# Substitutions in a minibinder against an NlpC/P60 protein

The target is an NlpC/P60 domain-containing protein from Bacillales.

Target sequence: MKGRTTLKKVILSLLAAAAIFTSAAPSTYASEVKLESVVDQVLGTPYVYGGTTTSGFDCSGFILYVLKKFNVDDLPRTSQSQARVGTSVAKDDLRVGDLVFFNTFGRGVSHAGIYIGDNQFAHSSSSKGVRISKLSDSYYQDRYVTARRVVDEKSYSKMMSQ

Starting minibinder sequence: QEFQFQRPDDLEGDATPEERVRHFRDVARAIRNRLGKDNPQFQRALDELARAVPDPEIRRALREVRAE

Folding the sequences together gives this model.
Amino acid sequence: MKGRTTLKKVILSLLAAAAIFTSAAPSTYASEVKLESVVDQVLGTPYVYGGTTTSGFDCSGFILYVLKKFNVDDLPRTSQSQARVGTSVAKDDLRVGDLVFFNTFGRGVSHAGIYIGDNQFAHSSSSKGVRISKLSDSYYQDRYVTARRVVDEKSYSKMMSQ
Amino acid sequence: QEFQFQRPDDLEGDATPEERVRHFRDVARAIRNRLGKDNPQFQRALDELARAVPDPEIRRALREVRAE
């Protein structure tokens, strides 16, 4: 089962204290740390150029924020630089947590997001803030540049845990 | 204080021209607030932005922020 199959079940947390709070639910719904929950917590956060916090994100700042929750702390600040790290991934080989990059500005990489499965990626869009969009949308399909895998298998397992 | 110009995201295809002008104005103001009006890097960043965006209304907005 790939992508966003578990939707709204789990609040993502990197801290044991957060897991303790969620353990008030039945043990069959034990707290899980996963990418969907991290993204869901910040949906609609406004776009702010230079932003890296829940007060506002630019596209590459959103990536830094989300991936830090999964122990990816060494990403560069700009989308142009992020597009050069990790290993290249063919579009057909995308997995949850892979970074996707676009040319929305006319010259080189100017936008980035995180693939969340099911033909979808999460990003801080300049018009609508943090949102989910489809790679098959003609706007993004026509502007697609590359994808990079920066998440190791351990962190990938966290992103996918159910 | 070292600044690297990051190409801003452009708006999605459903943005209005007015929303697009406001976006680039906000980017220009964010750069000015970080660097200061008199910093040569601010002027250089706006020059690069104006060069990348051929829209006259956006270029006017950038000139206005430069003059603020």

Every structure and binding effect described here is computed, and nothing has been measured.

## Variant 1: R34Y

Problem: The starting design is the first parent. What happens when Arg34, in its first helix, becomes tyrosine?

Solution: R34Y is predicted to be very damaging. Arg34 only grazes the target's Tyr49 and Gly50, yet the variant cannot be placed reliably on the target. Such light contacts do not explain so large an effect.

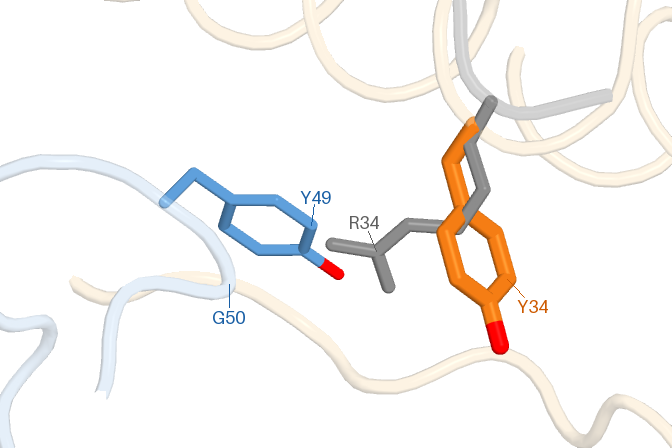
R34Y overlaid on the parent's pose, with the old side chain gray, the new one orange, and target residues Tyr49 and Gly50 blue. Each close-up shows one of several predicted models, with close polar atoms joined by dashes; the text follows the consensus of the predictions, so the two can differ.

## Variant 2: D9S and R34M

Problem: How does the binder fare with serine at loop position 9 and methionine at helix position 34?

Solution: Predicted binding is much weaker with D9S and R34M, and the bound arrangement is uncertain. The parent's Asp9 hydrogen-bonds to target Thr104, His111 and Ser126. A shorter, neutral serine may not sustain that network, although its effect cannot be separated from that of R34M.

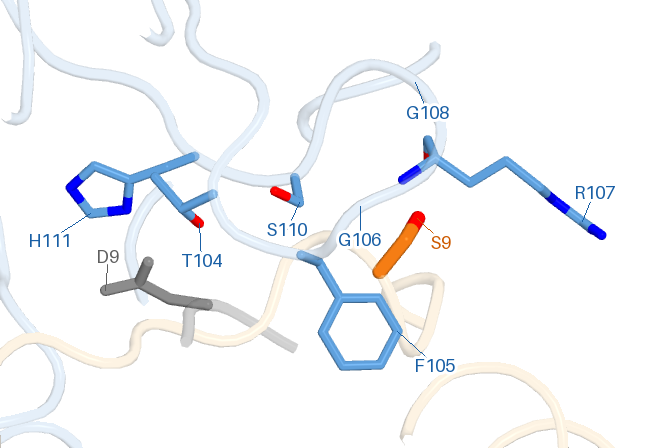
D9S overlaid on the parent's pose, near target Thr104, Phe105, Ser110 and His111.

## Variant 3: E12V and L49A

Problem: The binder's loop residue Glu12 becomes valine, and Leu49 in its second helix becomes alanine. What follows?

Solution: E12V with L49A gives far lower predicted affinity. In the parent, Glu12 hydrogen-bonds to target Ser127 and Tyr140, while Leu49 rests against target Phe105. No dependable complex emerges for the variant. Valine's side chain cannot form those bonds and alanine offers less nonpolar surface, so either change could be responsible.

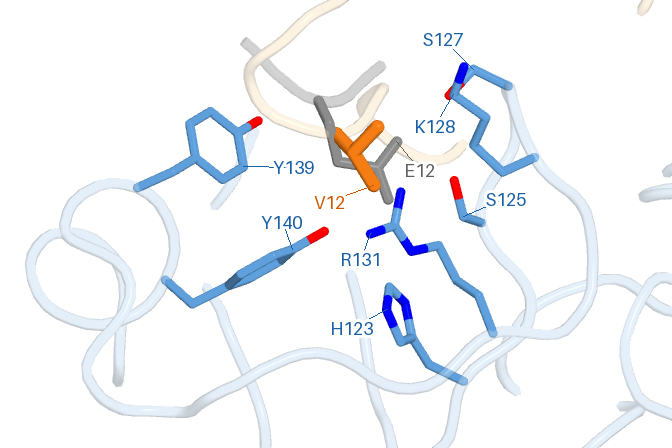
E12V among target residues including Ser127, Arg131, Tyr139 and Tyr140.

## Variant 4: D9R

Problem: What is the effect of replacing the binder's Asp9 with arginine?

Solution: D9R greatly weakens predicted binding and leaves the binder's placement unresolved. Asp9 fits closely against target His111 and Ser126, bonding to both and to Thr104. A long, positive hydrogen-bond donor probably suits this site poorly compared with a compact, negative acceptor.

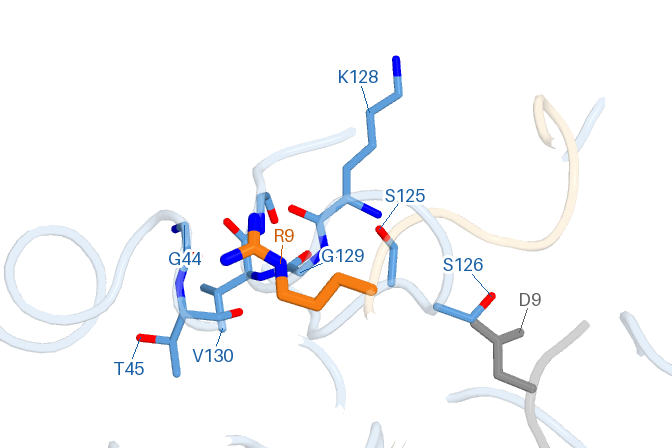
D9R overlaid on the parent's pose, with target Ser125, Ser126, Lys128 and Arg131.

## Variant 5: Q6D

Problem: How does aspartate compare with glutamine at binder loop position 6?

Solution: Predicted affinity is lower with Q6D. Gln6 lies against target Tyr49 and Thr78 and hydrogen-bonds to target Asp58 and Ser60. There is no trustworthy model of the new contacts, but aspartate is shorter, lacks the amide donor and may be repelled by Asp58.

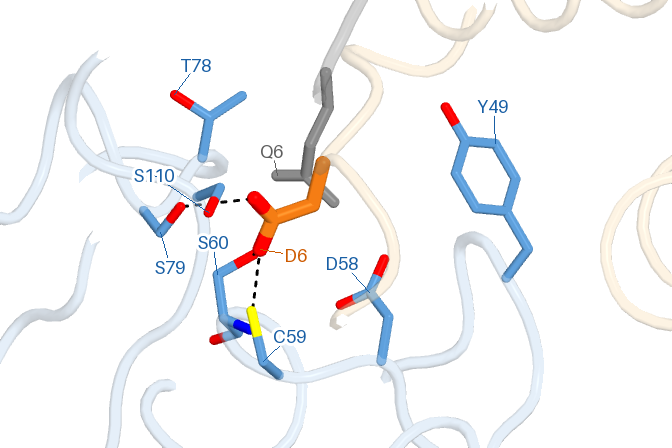
Q6D with target Tyr49, Asp58, Ser60 and Thr78.

## Variant 6: D10P and A52P

Problem: What happens when prolines replace Asp10 in the binder's loop and Ala52 in its second helix?

Solution: The pair D10P and A52P is predicted to be damaging, and no clear binding mode is found. Both original residues touch target Phe105, and the Asp10 backbone bonds to target Ser126. Proline restricts the backbone and removes its amide hydrogen, so it could disturb the loop, the helix or both.

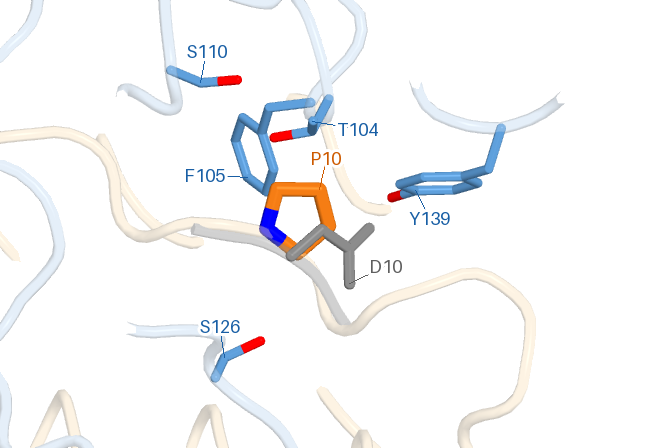
D10P with target Thr104, Phe105, Ser126 and Tyr139.

## Variant 7: P8L

Problem: What does leucine do in place of the binder's loop residue Pro8?

Solution: With P8L, predicted binding is far weaker. Pro8 nestles against the aromatic rings of target Tyr49 and Phe105, whereas the variant has no well-defined position on the target. Leucine is also nonpolar, which suggests that proline's compact shape or backbone restraint is what matters.

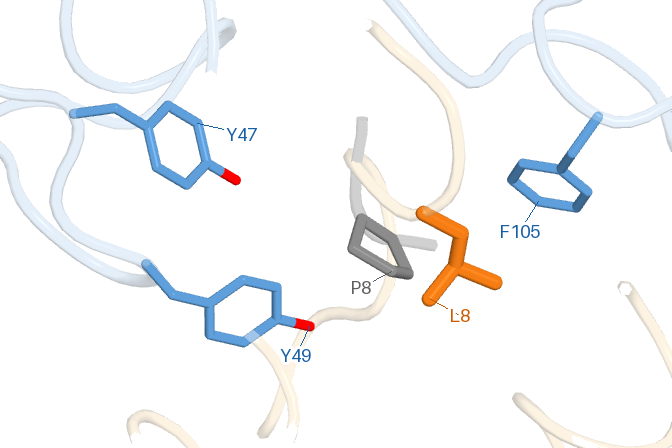
P8L with target Tyr47, Tyr49 and Phe105.

## Variant 8: R7Q

Problem: How does the design respond when Arg7 in its loop becomes glutamine?

Solution: R7Q is predicted to be tolerated, with affinity about unchanged. Arg7 contacts target Gln80, Phe105 and the similarly charged Arg107. Gln7 keeps the Phe105 contact and a hydrogen bond to the Arg107 backbone but gives up the other packing, and binder Ala30 leaves target Tyr49. Reduced repulsion may offset the lost packing. The starting design remains the parent.

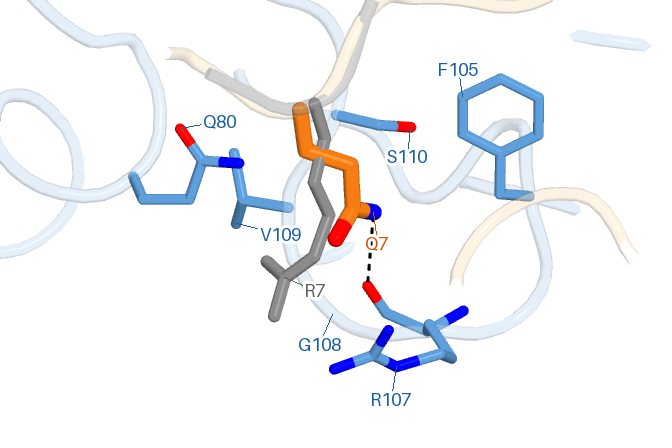
R7Q with target Gln80, Phe105 and Arg107.

## Variant 9: L49E

Problem: What results from putting glutamate at position 49 of the binder's second helix?

Solution: L49E lowers predicted affinity. The binder's Leu49 makes a nonpolar contact with target Phe105. Where glutamate would sit is uncertain, but shielding its charge from water against an aromatic ring is likely to be costly.

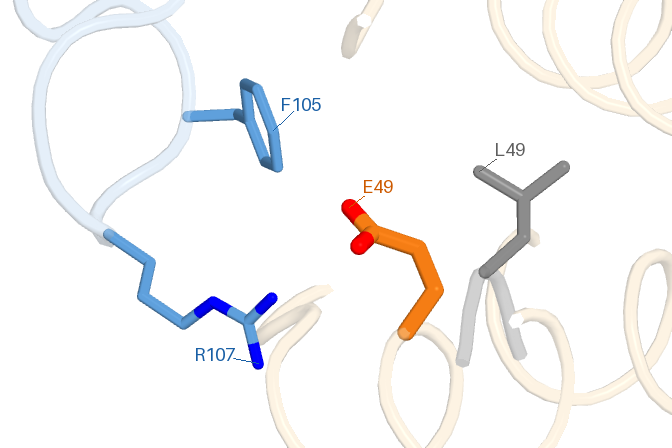
L49E with target Phe105 and Arg107.

## Variant 10: I31F

Problem: Ile31 in the binder's first helix becomes phenylalanine. What is the effect?

Solution: Predicted binding is weaker for I31F. Ile31 leans on target Tyr49, and the variant yields no reliable complex. A larger ring may be awkward to accommodate in this parent, though the contacts do not establish a cause.

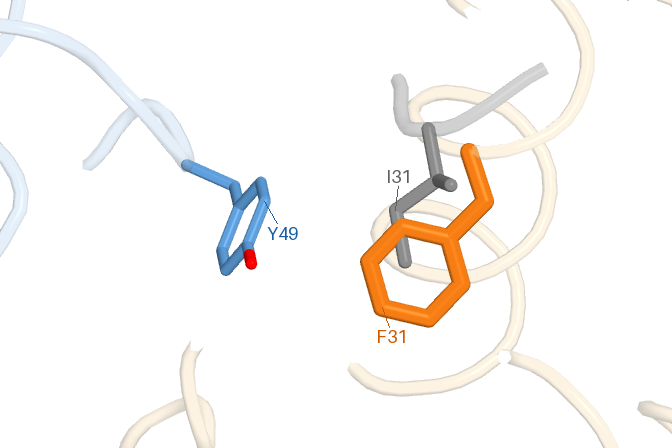
I31F beside target Tyr49.

## Variant 11: G13P

Problem: What happens when proline replaces Gly13 in the binder's loop?

Solution: G13P is predicted to be highly advantageous. Glycine scarcely reaches target Tyr139, whereas the proline ring packs against it. Elsewhere, the backbones of binder Phe5 and Arg7 gain hydrogen bonds to target Gln80, and binder Gln6 bonds to the backbone of target Ser110, while Arg7 and Pro8 lose their packing with target Phe105. Proline plausibly adds nonpolar contact and steadies a flexible loop. This variant becomes the parent.

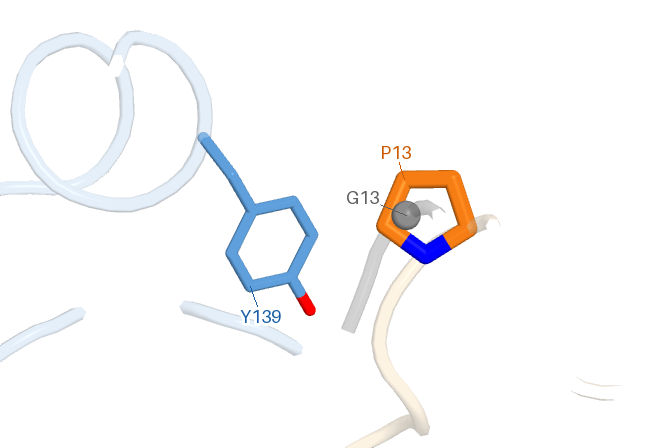
G13P beside target Tyr139.

## Variant 12: I31F

Problem: How does phenylalanine at binder position 31 fare in the parent carrying Pro13?

Solution: Here I31F is predicted to be tolerated, with essentially the same affinity. Phe31 meets target Tyr49, as isoleucine does. Binder Asp10 gains contact with target Phe105, but binder Asp9 loses a hydrogen bond to target Tyr47, and binder Asp14 its salt bridge to target Lys128. A substitution's effect can thus depend on the rest of the sequence. The parent keeps Ile31.

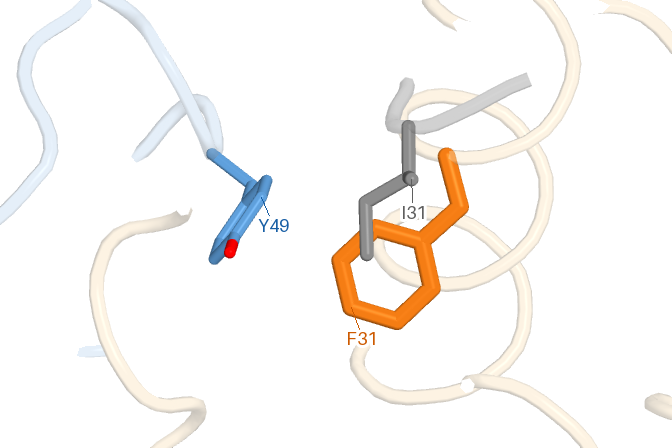
I31F next to target Tyr49.

## Variant 13: R7Y and E12D

Problem: What follows from changing the binder's loop residues Arg7 to tyrosine and Glu12 to aspartate?

Solution: Predicted affinity is higher with R7Y and E12D. Tyr7 lies against target Phe105, Arg107 and Ser110, giving up arginine's hydrogen bonds but removing a positive charge near Arg107. Asp12 retains the bond to target Ser127 and the salt bridge to Arg131, while losing glutamate's contacts with target Ser125, Tyr139 and Tyr140.

Among other shifts, binder Gln6 regains target Asp58 and Thr78, and binder Pro8 returns to Phe105. Better packing may outweigh the lost bonds, but neither substitution can be credited alone. Both are carried forward.

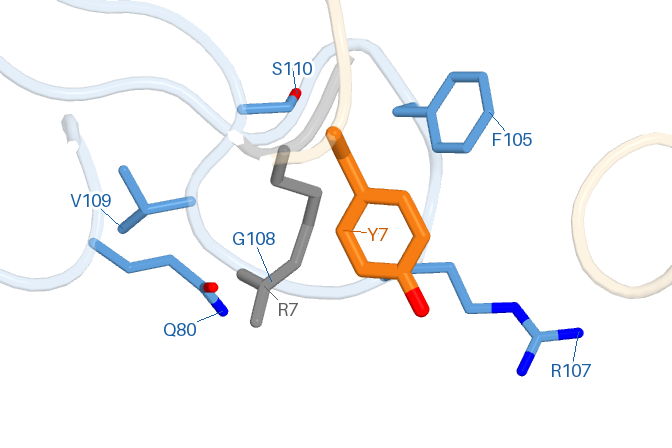
R7Y with target Gln80, Phe105, Arg107 and Ser110.

## Variant 14: L11P

Problem: How does proline compare with leucine at binder loop position 11?

Solution: L11P makes predicted binding much stronger. Leu11 sits against target Ser126 and Ser127, and its backbone bonds to target Tyr139, whereas Pro11 only brushes Ser126 and Tyr139. The gains appear in its neighbors: the Asp10 backbone switches its hydrogen bond from Ser126 to Tyr139, and Asp12 now touches Tyr139 and bonds to target Tyr140. Proline probably helps by shaping the loop, and it joins the parent.

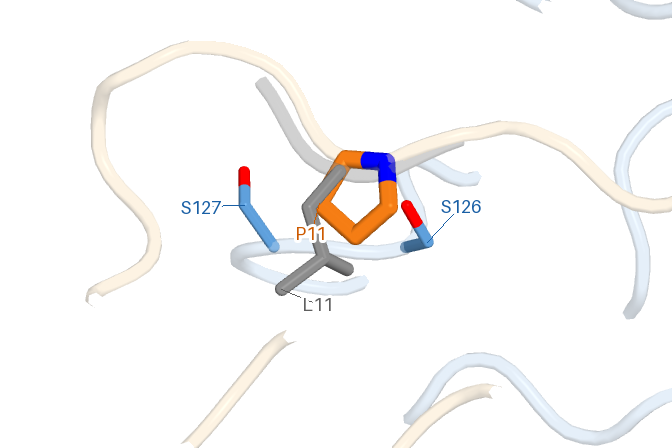
L11P with target Ser126 and Ser127.

## Variant 15: Q6S and A52L

Problem: What happens with serine at the binder's loop position 6 and leucine at its helix position 52?

Solution: Together, Q6S and A52L are predicted to be severely damaging. Ser6 keeps the backbone bond to target Tyr49 and the contact with Thr78, but loses glutamine's Tyr49 packing and its bonds to target Asp58, Ser60 and Ser79. Leu52 presses on target Arg107, which alanine hardly reaches, while binder Tyr7 loses that contact. Serine's short reach is a plausible cause, though leucine may contribute.

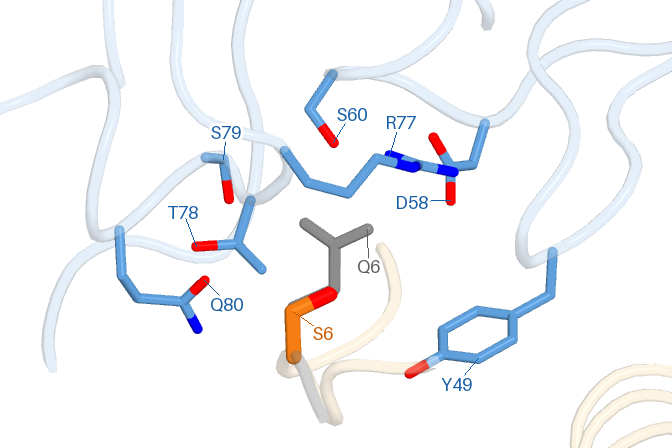
Q6S with target Tyr49, Asp58, Ser60, Thr78 and Ser79.

## Variant 16: Y7F

Problem: What is the effect of exchanging the binder's Tyr7 for phenylalanine?

Solution: Predicted affinity is far lower with Y7F. Phe7 still meets target Phe105 and Arg107 but no longer Ser110, and binder Asp9 loses its hydrogen bond to target His111. Tyrosine's hydroxyl makes no modelled hydrogen bond, so the contacts explain the drop only partly. Arginine, glutamine and tyrosine all have polar ends, which may help seat the loop. Tyr7 is retained.

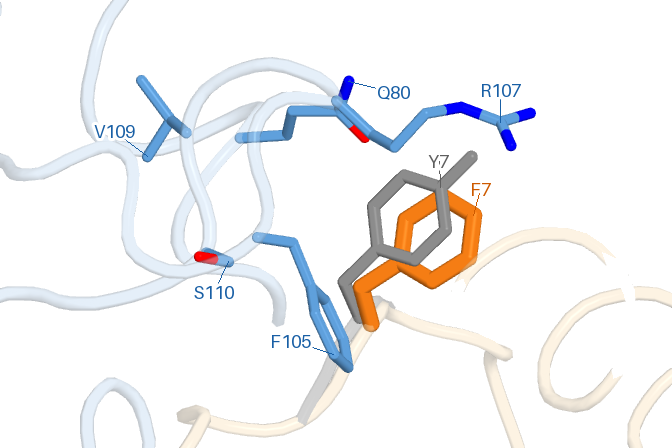
Y7F with target Phe105, Arg107 and Ser110.

## The final design

The best design overall is variant 14, which combines R7Y, L11P, E12D and G13P. Its predicted binding is much stronger than that of the starting design, and its interface is modelled with confidence.

Final sequence: QEFQFQYPDDPDPDATPEERVRHFRDVARAIRNRLGKDNPQFQRALDELARAVPDPEIRRALREVRAE

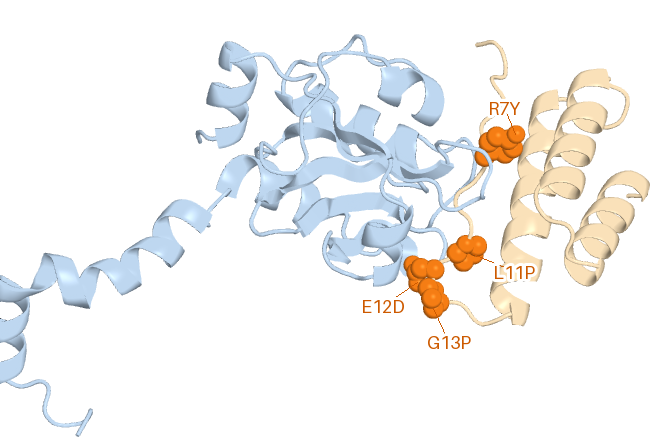
The whole final complex, with the target pale blue, the binder pale orange, and side chains that differ from the start as orange spheres.

## What this target wants from a binder

The predictions favor an interface carried mainly by binder loop positions 6 to 14. Position 6 suits glutamine, long enough to bond to target Asp58 and Ser60. Position 7 suits a polar-tipped side chain, with tyrosine against target Phe105, Arg107 and Ser110 in the best design. Aspartate at 9 engages target Thr104, His111 and Ser126, and an acidic residue at 12 pairs with target Arg131.

Proline is favored at binder positions 8, 11 and 13, probably for loop shape and, at 8 and 13, for contact with aromatic rings. Beyond the loop, nonpolar binder residues cover target Tyr49 (Val27, Ala30 and Ile31) and target Phe105 (Phe24 and Val53).

In the binder, the predictions argue against shortening Gln6, removing the Tyr7 hydroxyl, replacing Pro8 with leucine, reversing the charge of Asp9, or placing glutamate at 49. They also favor keeping Arg34, although its contacts do not reveal why.